Single-residue variants of an antibody Fv against a bacterial BRCT domain-containing protein

The target was a bacterial BRCT domain-containing protein: MNIRIQNFGENLLNRPSGREAFLMAKAYIFKDIKPTEEIVLDFEEIKVMTPSWLDEFITGIKTEFNNELKYINTENPSVSASLKTILV

The starting Fv, numbered sequentially along its heavy (H:) and light (L:) chains, was: VH: QVQLVQSGAEVKKPGSSVKVSCKASGGTFSNYVYSWVRQAPGQGLEYLGWIFLLLDVIKYNEKFKGRVTITADKSTSTAYMELSSLRSEDTAVYYCARSDVGSGPTGISLDYWGQGTMVTVSS VL: DVVMTQSPLSLPVTLGQPASISCRSSQSLVDSYGNTVLYWFQQRPGQSPRRLIYKASNRSSGVPDRFSGSGSGTDFTLKISRVEAEDVGVYYCMQTVRFIPTFGQGTKLEIK

All complexes were modeled, and the binding outcomes drawn from them were predictions rather than measurements.

Round 1 tested L:F99E in CDR-L3, where the phenylalanine lay against target residues Y28, I29, F30, K31 and D32 (target residues carry no prefix). With this edit, the Fv was predicted to bind less tightly than the starting design, which remained the baseline. The variant could not be placed reliably, so a poor fit of the long, charged glutamate was only a possible explanation.

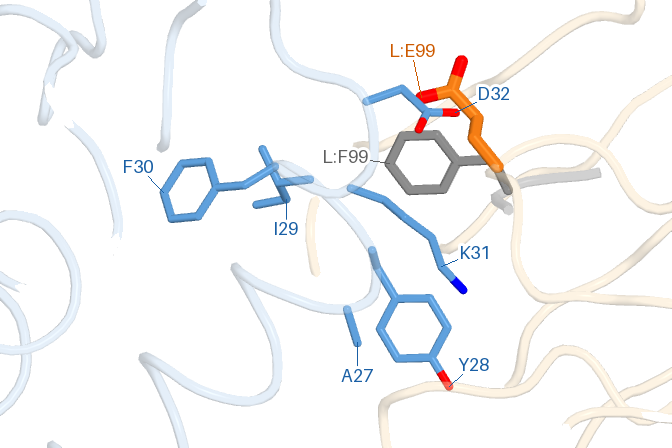
L:F99E beside target residues A27 to D32, with the old side chain in gray, the new one in orange and target residues in blue. Dashes in these pictures mark polar contacts in a single prediction; the text goes by what most predictions agree on, which may be fewer bonds.

Round 2 introduced H:V101N in CDR-H3, at a valine that rested on target Y28. The predicted outcome for engagement of the target was a loss. No dependable binding geometry emerged, but a polar amide probably suited the tyrosine ring less well than the valine methyl groups had.

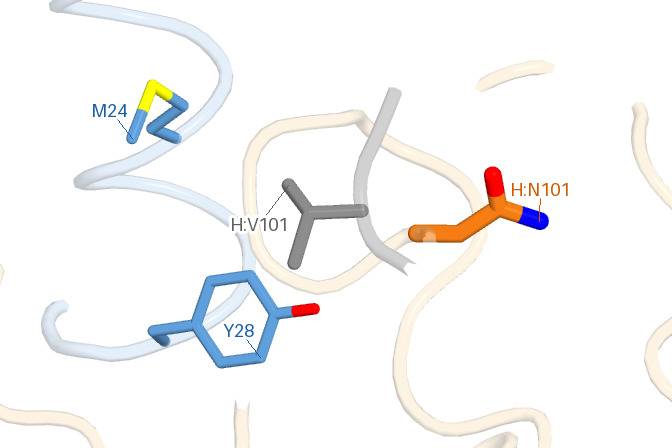
H:V101N with target residues M24 and Y28.

In round 3, L:S32G removed a CDR-L1 side chain at a position hydrogen-bonded to target K26. Computed binding was on par with that of the baseline, and serine was kept. Glycine only grazed K26, suggesting that the hydrogen bond contributed little.

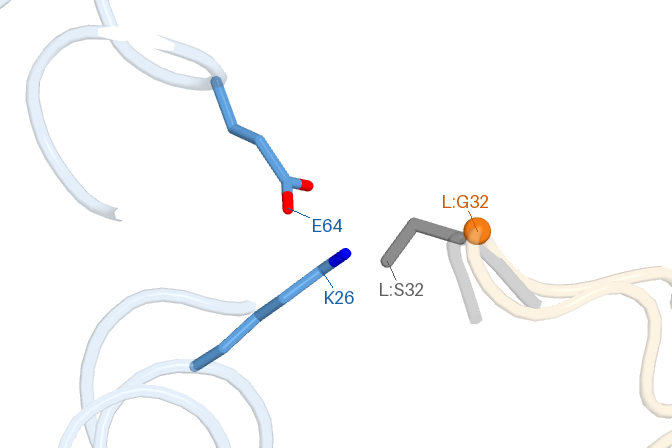
L:S32G with target residues K26 and E64.

Round 4 made H:D56L in CDR-H2, replacing an aspartate that formed a hydrogen bond with target N7. Recognition of the target was predicted to deteriorate. The modeled complex was too uncertain to interpret, although the inability of a leucine side chain to hydrogen-bond offered a plausible cause.

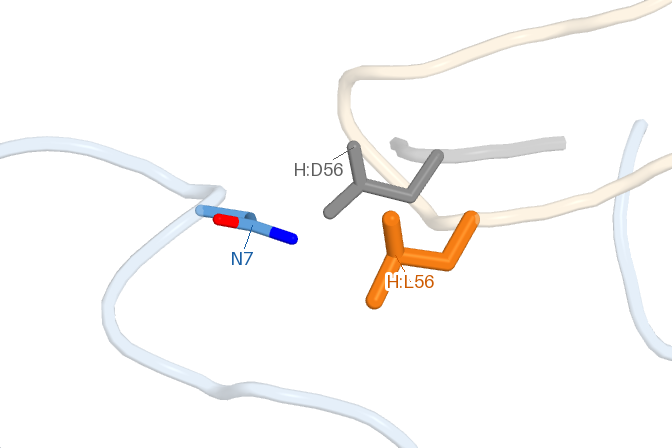
H:D56L with target residue N7.

Round 5 tested H:L54K, at a CDR-H2 leucine in marginal contact with target N7 and M24. The prediction was a gain of affinity, and the edit entered the baseline. Lysine packed against M24, perhaps because its flexible methylene chain could reach the methionine while its charged tip stayed solvated.

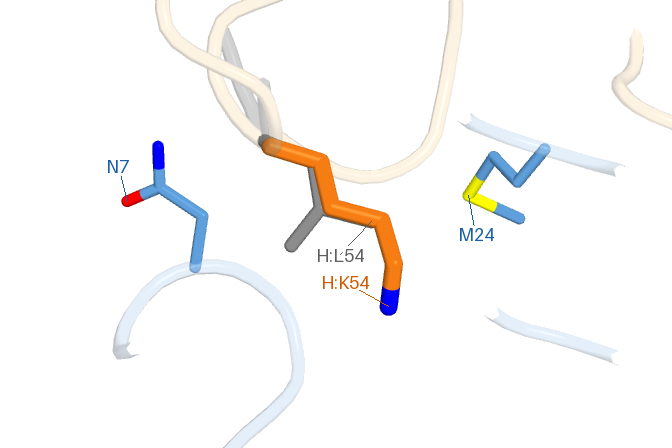
H:L54K with target residues N7 and M24.

In round 6, H:D56S replaced the aspartate bonded to target N7. With this edit, the modeled Fv appeared to bind about as tightly, and the baseline was unchanged. Serine also hydrogen-bonded to N7. Taken with the leucine result, this suggested that the position needed a polar partner for N7 but not a negative charge.

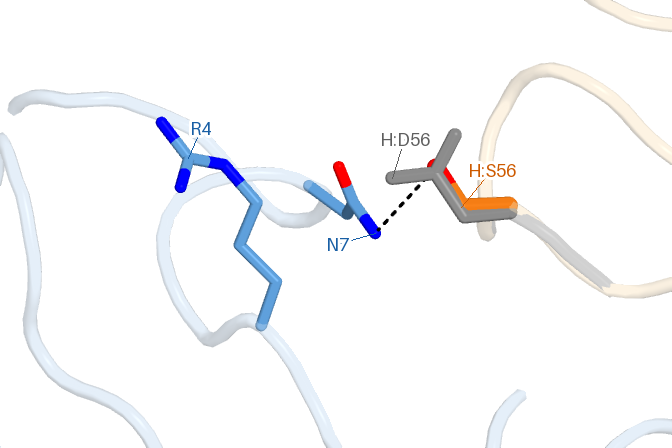
H:D56S with target residues R4 and N7.

Round 7 introduced L:Y33R in CDR-L1, where the tyrosine lay against target L23 and K26 and hydrogen-bonded to K26. The computed effect on engagement was a loss. Arginine kept only the L23 contact, and its positive charge was probably unwelcome near the lysine.

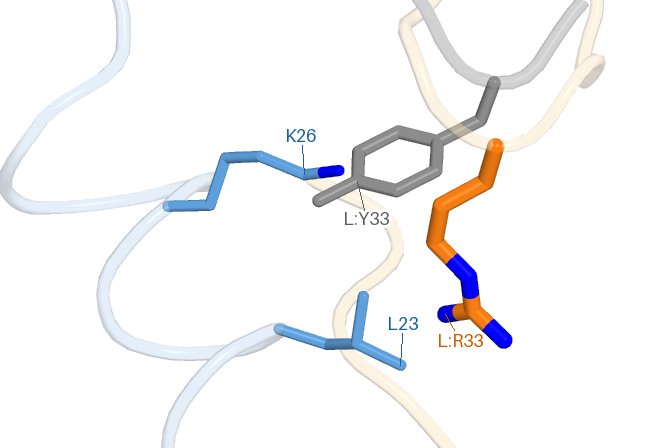
L:Y33R with target residues L23 and K26.

Round 8 made L:F99D, at the phenylalanine that then contacted target Y28, I29, K31 and D32 and formed a backbone hydrogen bond to D32. Predicted binding was stronger than that of the baseline, and the edit was carried forward. Aspartate retained the backbone bond and packing with D32, but gave up the other contacts and brought two negative charges close together. These contacts did not explain the gain. The contrast with glutamate may have reflected side-chain length or the different baseline in round 1.

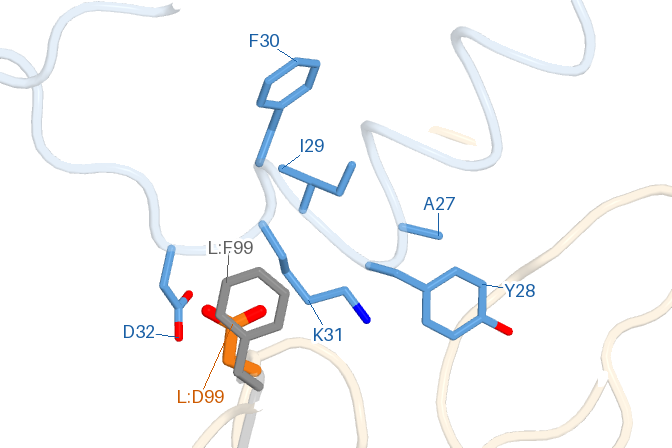
L:F99D with target residues A27 to D32.

In round 9, L:Y33N replaced the tyrosine, which in this baseline touched target L23 and K26 and hydrogen-bonded to the L23 backbone. Recognition was predicted to improve, and the variant became the baseline. Asparagine traded those contacts for a hydrogen bond to K26. A compact, neutral amide seemingly suited that lysine better than either a bulky ring or a positive arginine.

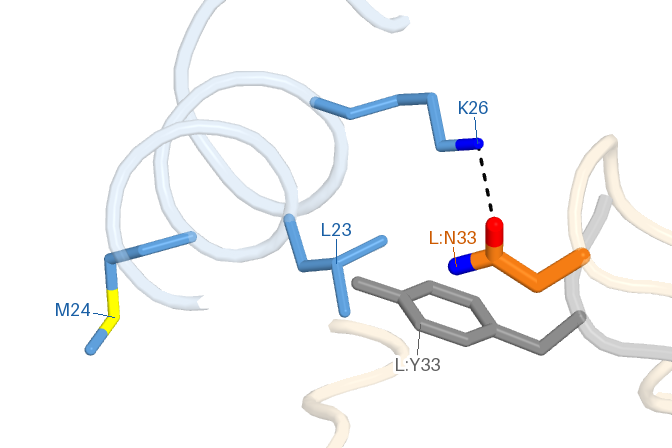
L:Y33N with target residues L23, M24 and K26.

Round 10 tested L:R98S in CDR-L3, where the arginine lay against target D32. A large loss of affinity was predicted. Serine scarcely reached K31 and D32. In addition, H:P105 lost contact with A27 and Y28, and H:T106 lost its backbone hydrogen bond to K31. The arginine may have offset the neighboring negative charges of L:D99 and target D32, steadying the wider interface.

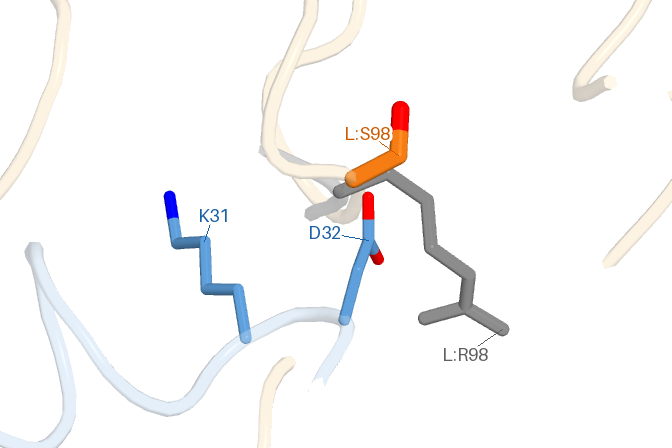
L:R98S with target residues K31 and D32.

In round 11, H:F52Y added a hydroxyl to a CDR-H2 ring that contacted target M24 and Y28. With this edit, the Fv was expected to bind less tightly. Tyrosine kept both contacts, but H:P105 parted from A27 and the backbone bond from H:T106 to K31 disappeared. Accommodating the hydroxyl possibly shifted the target relative to CDR-H3.

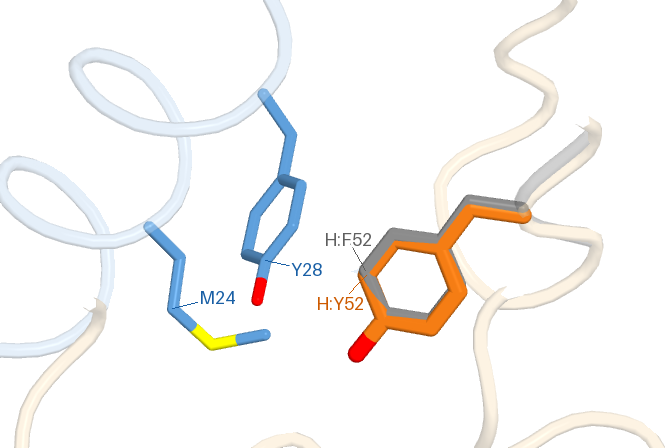
H:F52Y with target residues M24 and Y28.

Round 12 introduced H:V57F, at a CDR-H2 valine resting on target I29. The predicted outcome for engagement was a severe loss. Phenylalanine reached both Y28 and I29, while packing was lost between H:P105 and M24 and between L:S32 and K26. The larger side chain probably pushed the target out of its fit with the other loops.

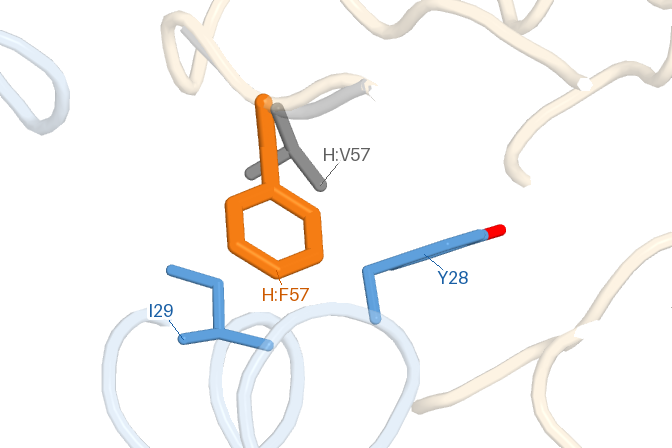
H:V57F with target residues Y28 and I29.

Round 13 made L:S32T, at the serine that both touched and hydrogen-bonded to target K26. Computed binding roughly matched that of the baseline, so serine stayed. Threonine formed hydrogen bonds to K26 and E64. As with glycine, changing the hydrogen bonding here seemed to matter little, perhaps because water competed for the same groups.

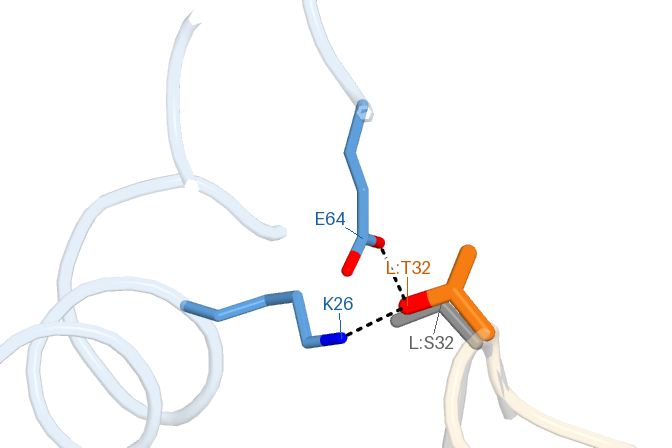
L:S32T with target residues K26 and E64.

In round 14, H:K54F replaced the lysine lying against target M24. Recognition was predicted to deteriorate sharply. Phenylalanine contacted F8 as well as M24, while L:S32 lost its packing with K26. The local contacts did not account for so large a drop, but leucine and phenylalanine both ranked below lysine, suggesting a preference for a flexible side chain with a charged end.

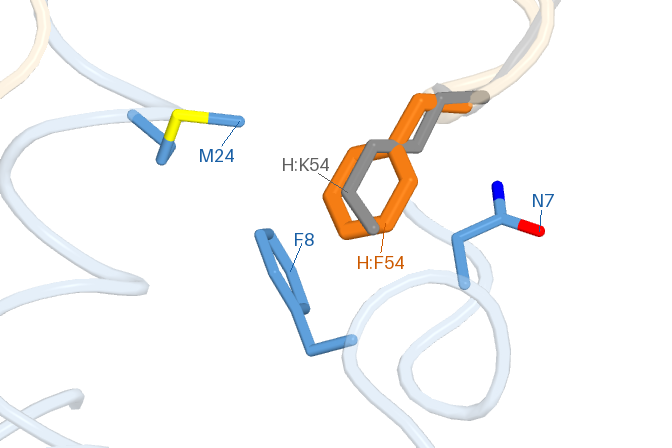
H:K54F with target residues N7, F8 and M24.

Round 15 tested H:V33W in CDR-H1, where the valine touched target Y28. The prediction was a large loss of affinity. Modeling gave no trustworthy arrangement of the complex. The indole was probably too large for a space shared with the other residues surrounding Y28.

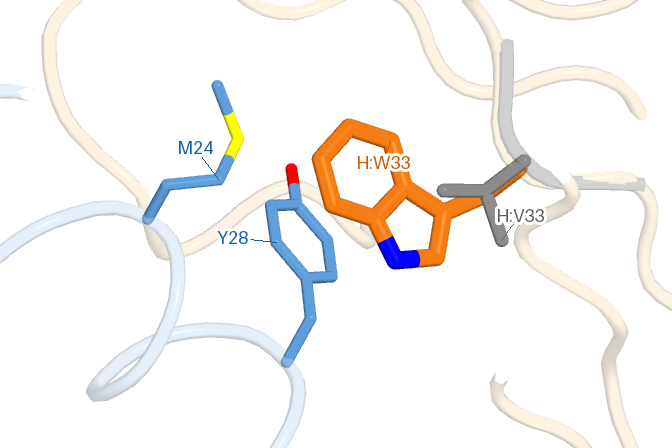
H:V33W, laid onto the baseline pose, with target residues M24 and Y28.

Round 16 introduced H:W50K, at a CDR-H2 tryptophan packed against target Y28. With this edit, the Fv was predicted to bind far less tightly. Lysine made no consistent contact with the target. L:D99 gained contact with K31 and its charge no longer sat close to D32, but H:T106 lost its backbone bond to K31 and L:S32 its packing with K26. Replacing a broad aromatic surface with a charged chain likely removed one wall of the pocket for Y28.

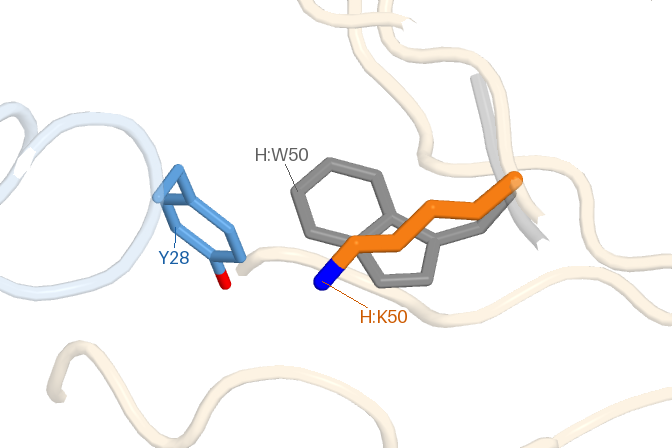
H:W50K with target residue Y28.

Round 17 made H:G107M in CDR-H3, at a glycine whose backbone hydrogen-bonded to target Y28. The computed outcome for engagement was a major loss. Methionine kept that bond and packed against A27 and Y28, but H:P105 came away from L23, M24 and Y28. The added side chain seemingly prevented the loop from lying close to the target helix.

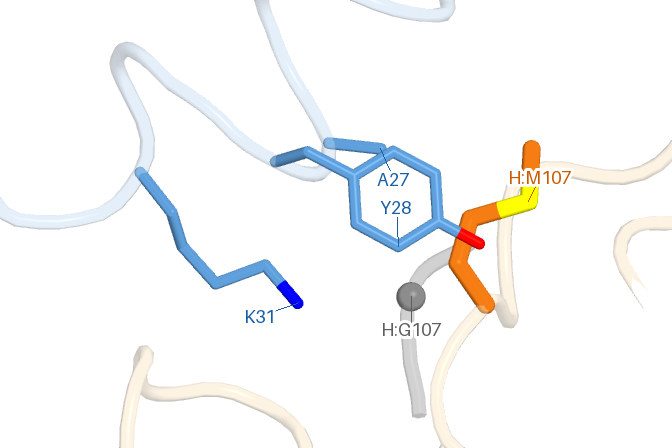
H:G107M with target residues A27, Y28 and K31.

The best design overall was H:L54K+L:Y33N+L:F99D, which ranked far above the starting design in predicted binding and had a confidently modeled interface. Its sequence was: VH: QVQLVQSGAEVKKPGSSVKVSCKASGGTFSNYVYSWVRQAPGQGLEYLGWIFLKLDVIKYNEKFKGRVTITADKSTSTAYMELSSLRSEDTAVYYCARSDVGSGPTGISLDYWGQGTMVTVSS VL: DVVMTQSPLSLPVTLGQPASISCRSSQSLVDSNGNTVLYWFQQRPGQSPRRLIYKASNRSSGVPDRFSGSGSGTDFTLKISRVEAEDVGVYYCMQTVRDIPTFGQGTKLEIK

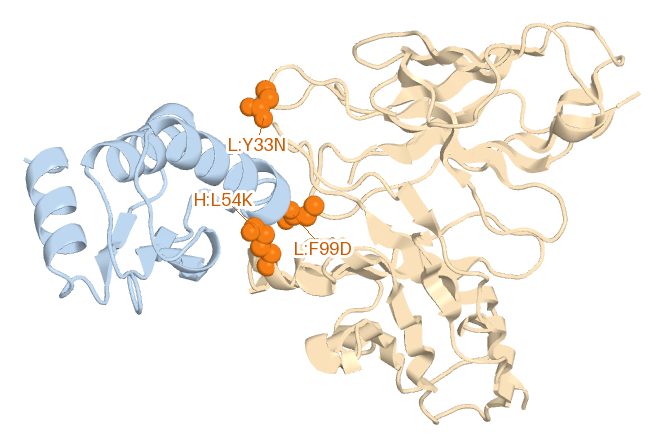
The final complex, with the target in pale blue, the Fv in pale orange and side chains differing from the start as orange spheres.

The predictions favored a binder that enclosed target Y28 and the nearby helical residues M24 and I29 in closely fitted, largely nonpolar side chains. These were aromatic at H:W50 and H:F52 and aliphatic at H:V33, H:L55, H:V57 and H:V101. In CDR-H3, they favored glycine at H:107, with H:P105 against the helix and backbone hydrogen bonds to E20, Y28 and K31. Around this core, the preferred residues were polar: lysine at H:54, aspartate or serine at H:56 for N7, asparagine at L:33 for K26, and arginine at L:98 with aspartate at L:99 beside D32. Position L:32 accepted glycine, serine or threonine.

The predictions disfavored added bulk at H:33, H:57 and H:107, even where it created contacts, and more polar replacements at H:50, H:52 and H:101. They also argued against hydrophobic residues at H:54 and H:56, arginine at L:33, glutamate at L:99 in the starting background, and removal of the arginine at L:98.